# Mutations in a minibinder against a disulfide bond isomerase N-terminus

The target is the disulfide bond isomerase protein N-terminus from Cyanophyceae.

Target sequence: MNTKVLSIELTEVTGLFKVMVSIGENCHEFTMTAETDKMGDRQVHLINGDEKFWELFKFNQHLAQGLYNLTAKAYNGEAIEVPQDIGQFYADLPRNLVS

Starting minibinder: QLLKEYFIAYLGLNFEDKGPPNEEEELIYRIGEELIELFLEKPKTKEEYKEIAREVAKKQSKFLSSPKIKKRLIKAAVRMGENFAELVARQ

All structures and binding outcomes described here are computed rather than measured.

## F15I and E25Q

The binder's loop residue F15 rests on target M39, R42 and V44, while E25, in helix 2, touches M39 and forms a salt bridge with R42. With F15I and E25Q, the predicted verdict is a gain, and both are carried forward. I15 keeps R42 and V44, Q25 hydrogen-bonds to R42, and the backbone of binder P20 now engages that arginine too. A smaller hydrophobe and a neutral partner may let the loop settle better, although their contributions cannot be separated.

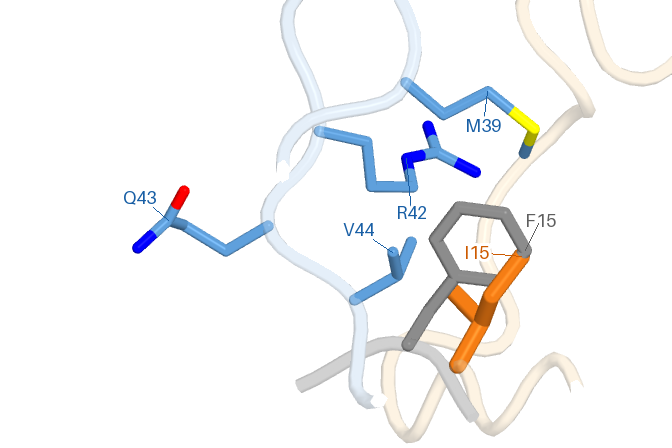
F15I beside target M39, R42, Q43 and V44, with the old side chain gray, the new one orange and target residues blue. In every panel, a dashed line is a polar contact in that particular model; the description keeps to bonds found in a majority of the models.

## N83D and F84Y

In helix 4, N83 lies against target K58 and F59, and F84 has no lasting contact. With N83D and F84Y included, the binder is expected to far outbind the best design so far, so both are kept. D83 touches only K58, and Y84 still has no stable partner. A negative charge beside the lysine is a plausible benefit, though no salt bridge appears.

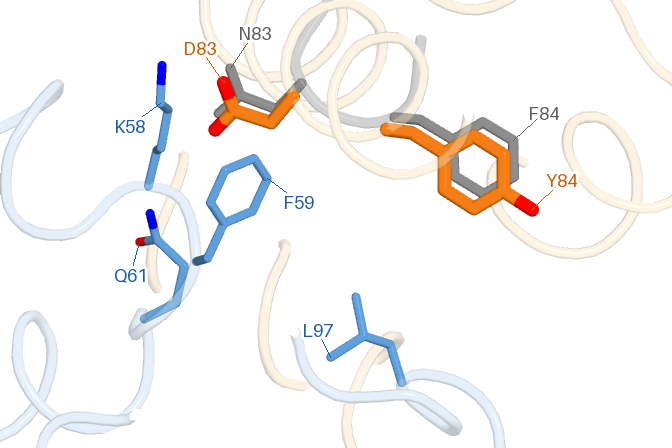
N83D and F84Y with target K58, F59, Q61 and L97.

## E5I, P21T and E86D

E5, in helix 1, makes a backbone hydrogen bond to target Q65, and loop residue P21 grazes R42. E86, in helix 4, lies on target K58 and F59 and pairs with the lysine's charge. Computationally, the variant carrying E5I, P21T and E86D binds much less favorably than the best design so far and is discarded. I5 loses the bond, and T21 remains peripheral. D86 preserves the salt bridge but not the packing, suggesting that length matters alongside charge.

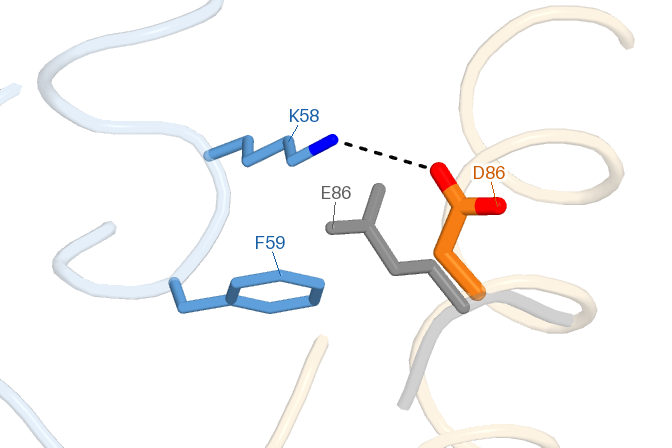
E86D with target K58 and F59.

## Q1M and I31V

Neither the binder's terminal Q1 nor I31, in helix 2, holds a steady contact. The predicted verdict on Q1M and I31V is neutral, and neither is adopted. M1 reaches target Q61, H62 and Q65, while V31 stays uninvolved. Lost contacts between binder I15 and I28 and target M39 may offset the addition.

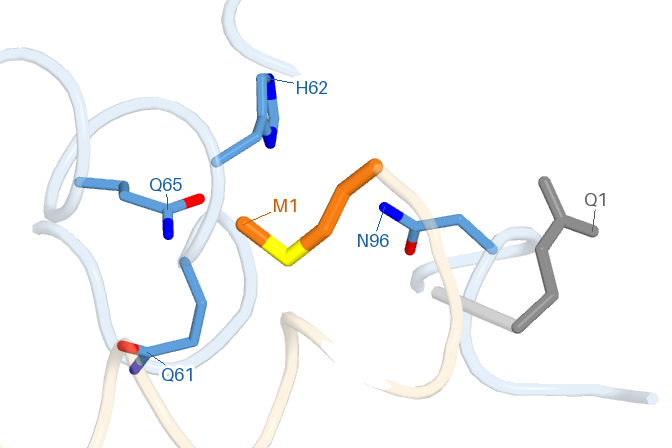
Q1M with target Q61, H62, Q65 and N96, the old binder laid onto the new pose.

## E16A, P20I and R79E

In the binder's loop, E16 brushes target Q43 and P20 bonds to R42 through its backbone. R79, in helix 4, forms a salt bridge with target E51 and lies on W54. With E16A, P20I and R79E, the binder is predicted to fall far short of the best design so far. No reliable pose emerges, so new contacts cannot be assigned. Repulsion between E79 and target E51 is one possible cause, and losing the proline's rigidity is another.

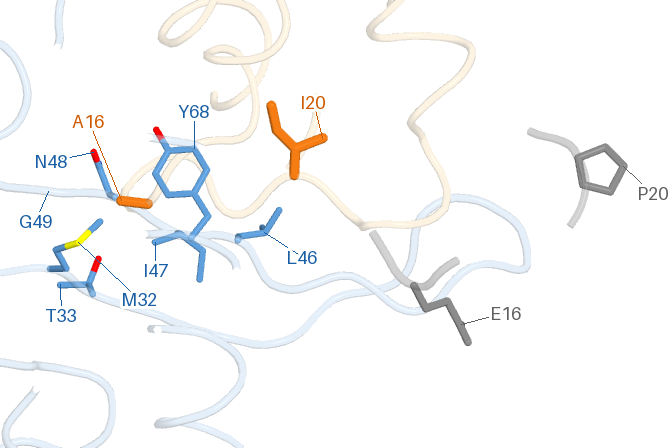
E16A and P20I, the variant laid onto the earlier design's pose, with target M32, T33, L46, I47, N48, G49 and Y68.

## A9V, N14V and A76G

A9, in helix 1, touches target Q61 and Q65 and makes a backbone hydrogen bond to Y68. Loop residue N14 pairs backbones with target H45 and touches Y68, while A76, in helix 4, has no steady partner. Computationally, A9V, N14V and A76G together bind comparably to the best design so far, which stays. Both valines retain the backbone bonds, with V9 packing on target Y68 and V14 reaching A72. G76 makes no lasting contact, and the added hydrophobic packing brings no apparent net benefit.

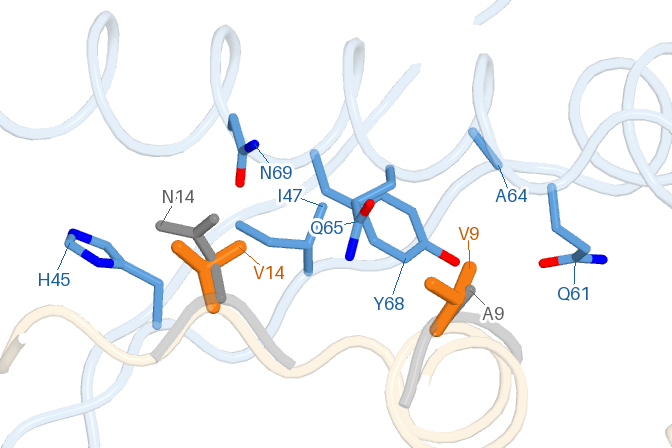
N14V and A9V with target H45, I47, Q61, A64, Q65, Y68 and N69.

## Y6R, L13F and E16K

Y6, in helix 1, rests on target Q61 and L97. In the binder's loop, L13 touches target L46 and E16 skims Q43. For Y6R, L13F and E16K, the predicted verdict is a large loss. R6 makes only glancing contacts, F13 adds target M39, and K16 finds no partner. The added positive charge or the bulkier ring may be unwelcome, but the contacts do not identify the cause.

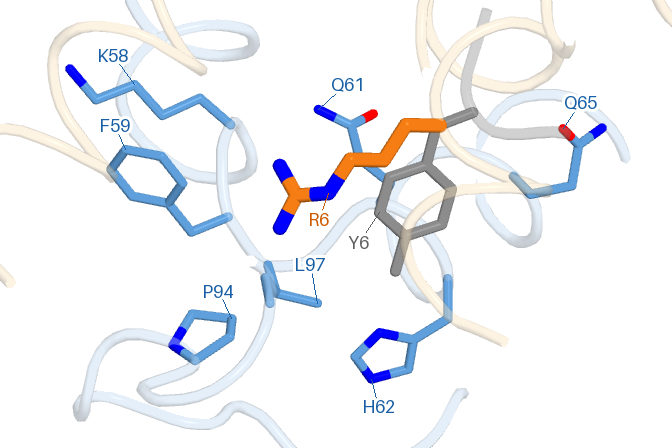
Y6R with target K58, F59, Q61, H62, Q65, P94 and L97.

## K18S and R72K

Loop residue K18 just reaches target R42. R72, in helix 4, lies on target L46 and hydrogen-bonds to the backbone of I47. With K18S and R72K present, the binder is expected to underperform the best design so far by a wide margin. S18 loses touch, whereas K72 keeps both interactions, so the local contacts explain little. Arginine's broad, flat guanidinium may fit this strand better than lysine's amine.

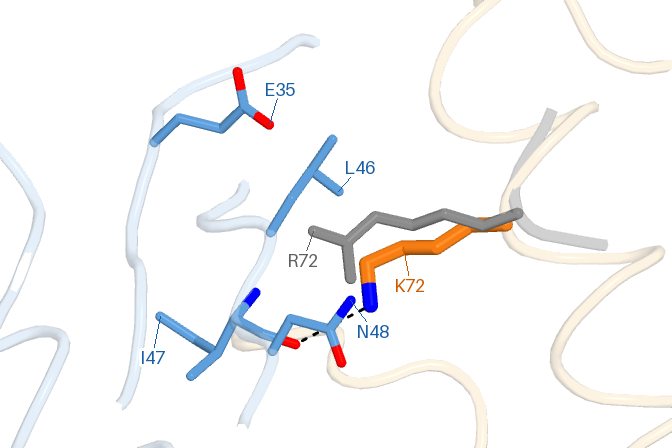
R72K with target E35, L46, I47 and N48.

## A9V and N14V

Binder A9 sits against target Q61 and Q65, and N14 against Y68, each also making a backbone hydrogen bond. Computationally, A9V and N14V alone bind less favorably than the best design so far. The backbone bonds survive, and the valines add packing on target Y68 and A72. Since this pair is neutral when accompanied by A76G, the glycine appears to compensate, perhaps by letting helix 4 adjust to the extra bulk.

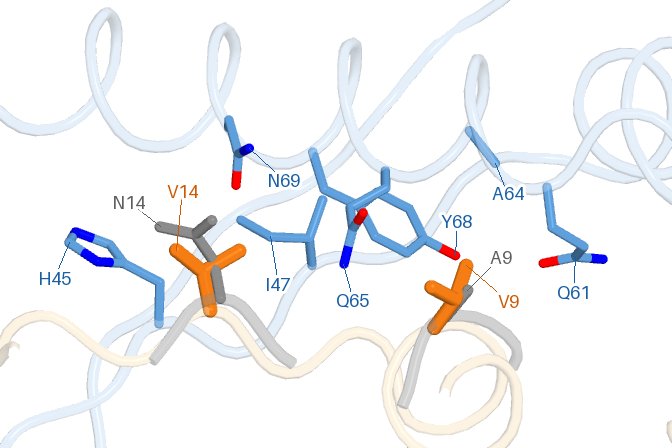
N14V and A9V with target H45, I47, Q61, A64, Q65, Y68 and N69.

## A9L and I69W

A9 faces the target helix bearing Q61, Q65 and Y68, while binder I69, in helix 4, rests on target M39 and L46. The predicted verdict on A9L and I69W is a loss. L9 reaches target W54 and A64, and W69 trades L46 for V44 and a hydrogen bond to the K38 backbone. Binder Y10 and N14 lose packing, so the larger side chains may displace their neighbors.

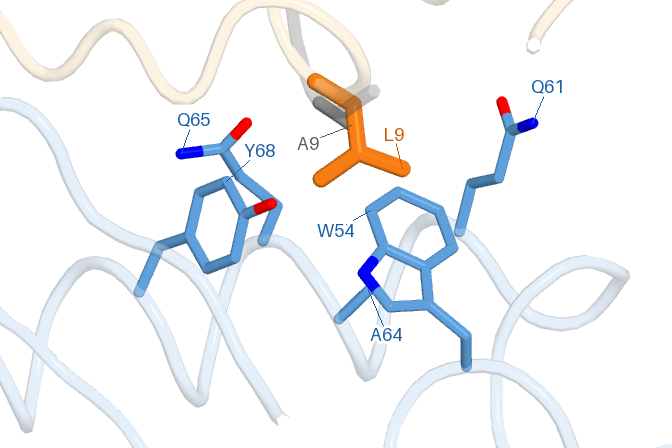
A9L with target W54, Q61, A64, Q65 and Y68.

## E16S, N22T and R72K

Binder E16 grazes target Q43, and R72 holds L46 and the I47 backbone. Loop residue N22 hydrogen-bonds to target D41 and the M39 backbone and touches R42. With E16S, N22T and R72K, the binder is expected to trail the best design so far badly. S16 has no steady contact, T22 loses both hydrogen bonds, and K72 slips off L46. Weakening two anchors at once could account for the drop.

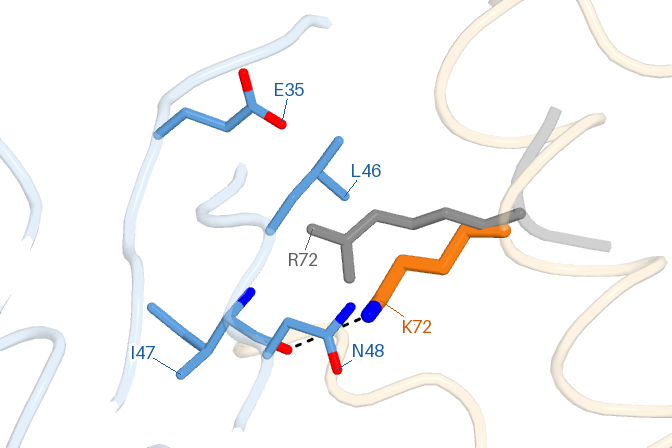
R72K with target E35, L46, I47 and N48.

## E16S, N22D and K68R

Binder E16 lightly touches target Q43, and N22 bonds to M39 and D41. K68, in helix 4, lies on target E35, D37 and L46, forming a salt bridge with E35. Computationally, E16S, N22D and K68R bind far less favorably than the best design so far. R68 bridges both acids and bonds to the target's T36 backbone, but S16 is disengaged and D22 loses its hydrogen bonds. Aspartate lacks asparagine's donor group and would repel target D41, which may outweigh the new salt bridge.

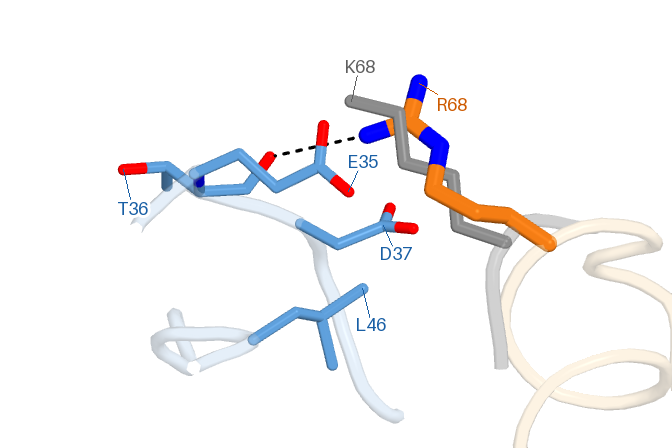
K68R with target E35, T36, D37 and L46.

## Y6Q and R90M

Binder Y6 covers target Q61 and L97. R90, in helix 4, touches target L93 and sits near the like-charged K58. For Y6Q and R90M, the predicted verdict is neutral, and neither is retained. Q6 scarcely reaches L97, while M90 moves onto target F59. Either the aromatic ring is dispensable, or relief of the charge repulsion balances its loss.

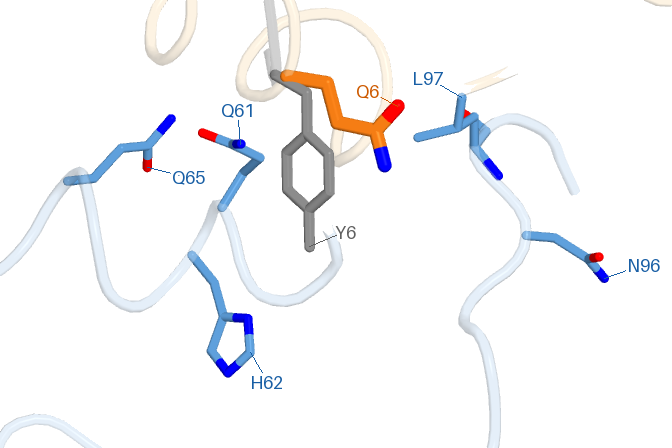
Y6Q with target Q61, H62, Q65, N96 and L97.

## R72K and D83N

Binder R72 engages target L46 and I47, and D83 lies against K58. With R72K and the reversion D83N, the binder is predicted to underperform the best design so far substantially. Both new residues keep the same partners, so charge and fit may matter more than contact alone. The result agrees with a preference for aspartate at 83, but R72K also appears in two other large losses and could be responsible.

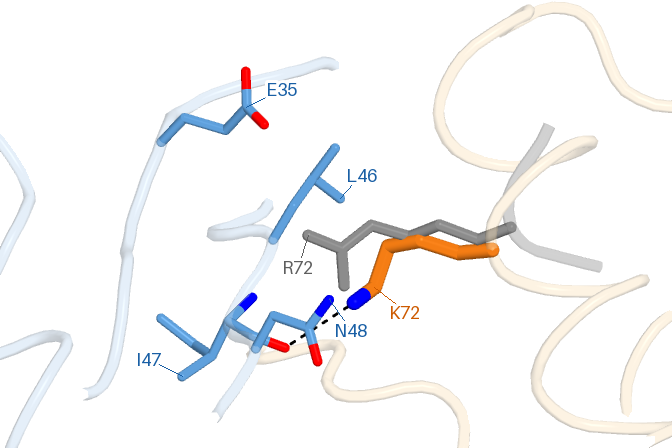
R72K with target E35, L46, I47 and N48.

## A9D and Y10F

In helix 1, A9 touches target Q61 and Q65 and bonds to Y68. Y10 rests on target W54 and Q61 and hydrogen-bonds to the K58 backbone. Computationally, A9D and Y10F bind much less favorably than the best design so far. D9 retains only Q65, while F10 keeps its packing but has no hydroxyl for the bond. Both a charge in a close-fitting site and the missing bond are plausible costs.

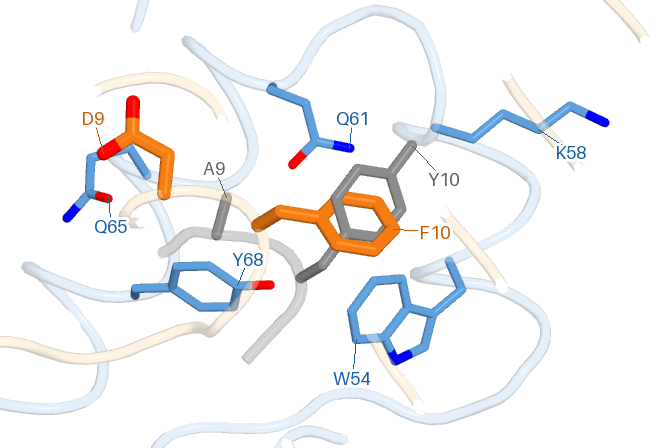
A9D and Y10F with target W54, K58, Q61, Q65 and Y68.

## R72D and E86L

Binder R72 holds target L46 and the I47 backbone, while E86 lies on F59 and forms a salt bridge with K58. The predicted verdict on R72D and E86L is a large loss. D72 hardly reaches L46 and loses the hydrogen bond, and L86 keeps only F59. Together with the E86D variant, this suggests that position 86 benefits from both charge and reach, though neither mutation is tested alone.

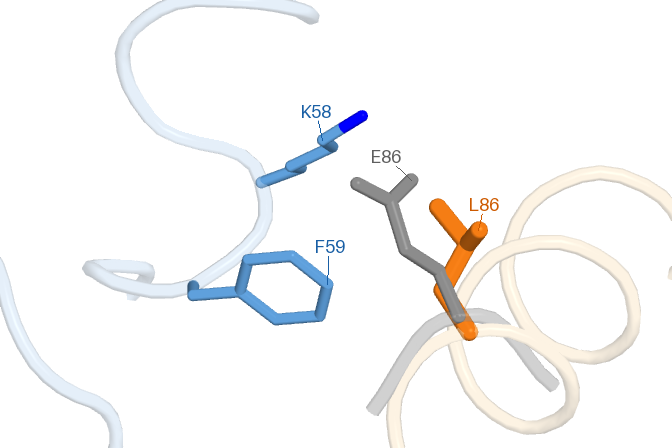
E86L with target K58 and F59.

## Q1M, Y6E and E16P

Binder Q1 has no lasting contact, Y6 rests on target Q61 and L97, and E16 brushes Q43. With Q1M, Y6E and E16P, the binder is expected to outbind the best design so far, and all three are kept. M1 lies on target Q61, H62 and Q65, E6 leaves the interface, and P16 packs on V44. Proline may stiffen the loop against the target strand, a benefit that alanine, lysine and serine would not offer. Methionine may take over from the tyrosine at Q61, but no single mutation can be credited.

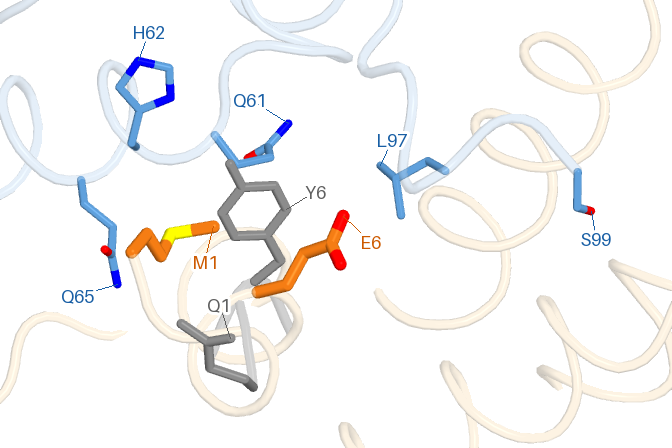
Y6E and Q1M with target Q61, H62, Q65, L97 and S99.

## What the target wants from a binder

The best design overall carries Q1M, Y6E, F15I, E16P, E25Q, N83D and F84Y. It has a confidently modelled interface and is predicted to bind far better than the starting design.

Final sequence: MLLKEEFIAYLGLNIPDKGPPNEEQELIYRIGEELIELFLEKPKTKEEYKEIAREVAKKQSKFLSSPKIKKRLIKAAVRMGEDYAELVARQ

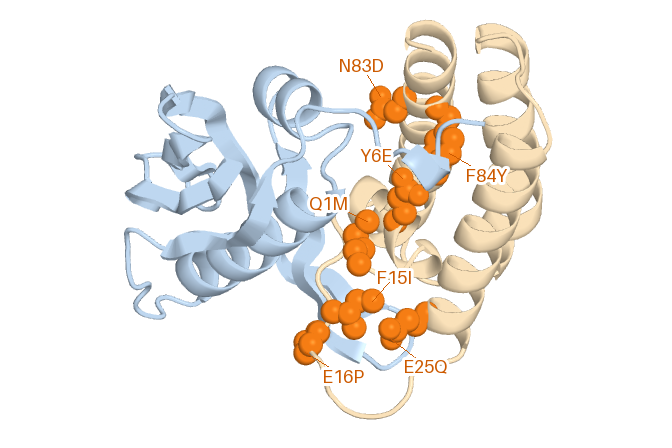
The final complex, with the target pale blue, the binder pale orange and side chains that differ from the start as orange spheres.

Along the target's strands, the predictions favor a loop that pairs backbones with target I47 and H45 through binder G12 and N14, followed by compact hydrophobic residues, I15 and P16, over target V44. They favor neutral amides at binder 22 and 25 for bonding to target M39, D41 and R42. Binder K68 meets target E35, I69 covers M39 and L46, and arginine is preferred at 72 for L46 and the I47 backbone.

On the target's helical side, they favor a small residue at binder 9 and tyrosine at 10, whose ring lies on target W54 while its hydroxyl can reach the K58 backbone. Binder R79 complements target E51, the acids D83 and E86 flank K58, and L87 covers F59, L93 and L97. Methionine is accommodated at binder 1, and position 6 need not be aromatic.

The predictions disfavor bulk or charge at binder 9, threonine or aspartate at 22, replacing R72, reversing the charge at 79, and shortening or neutralizing E86. These preferences are inferred from mutations made in combination, and added contacts alone do not guarantee better predicted binding.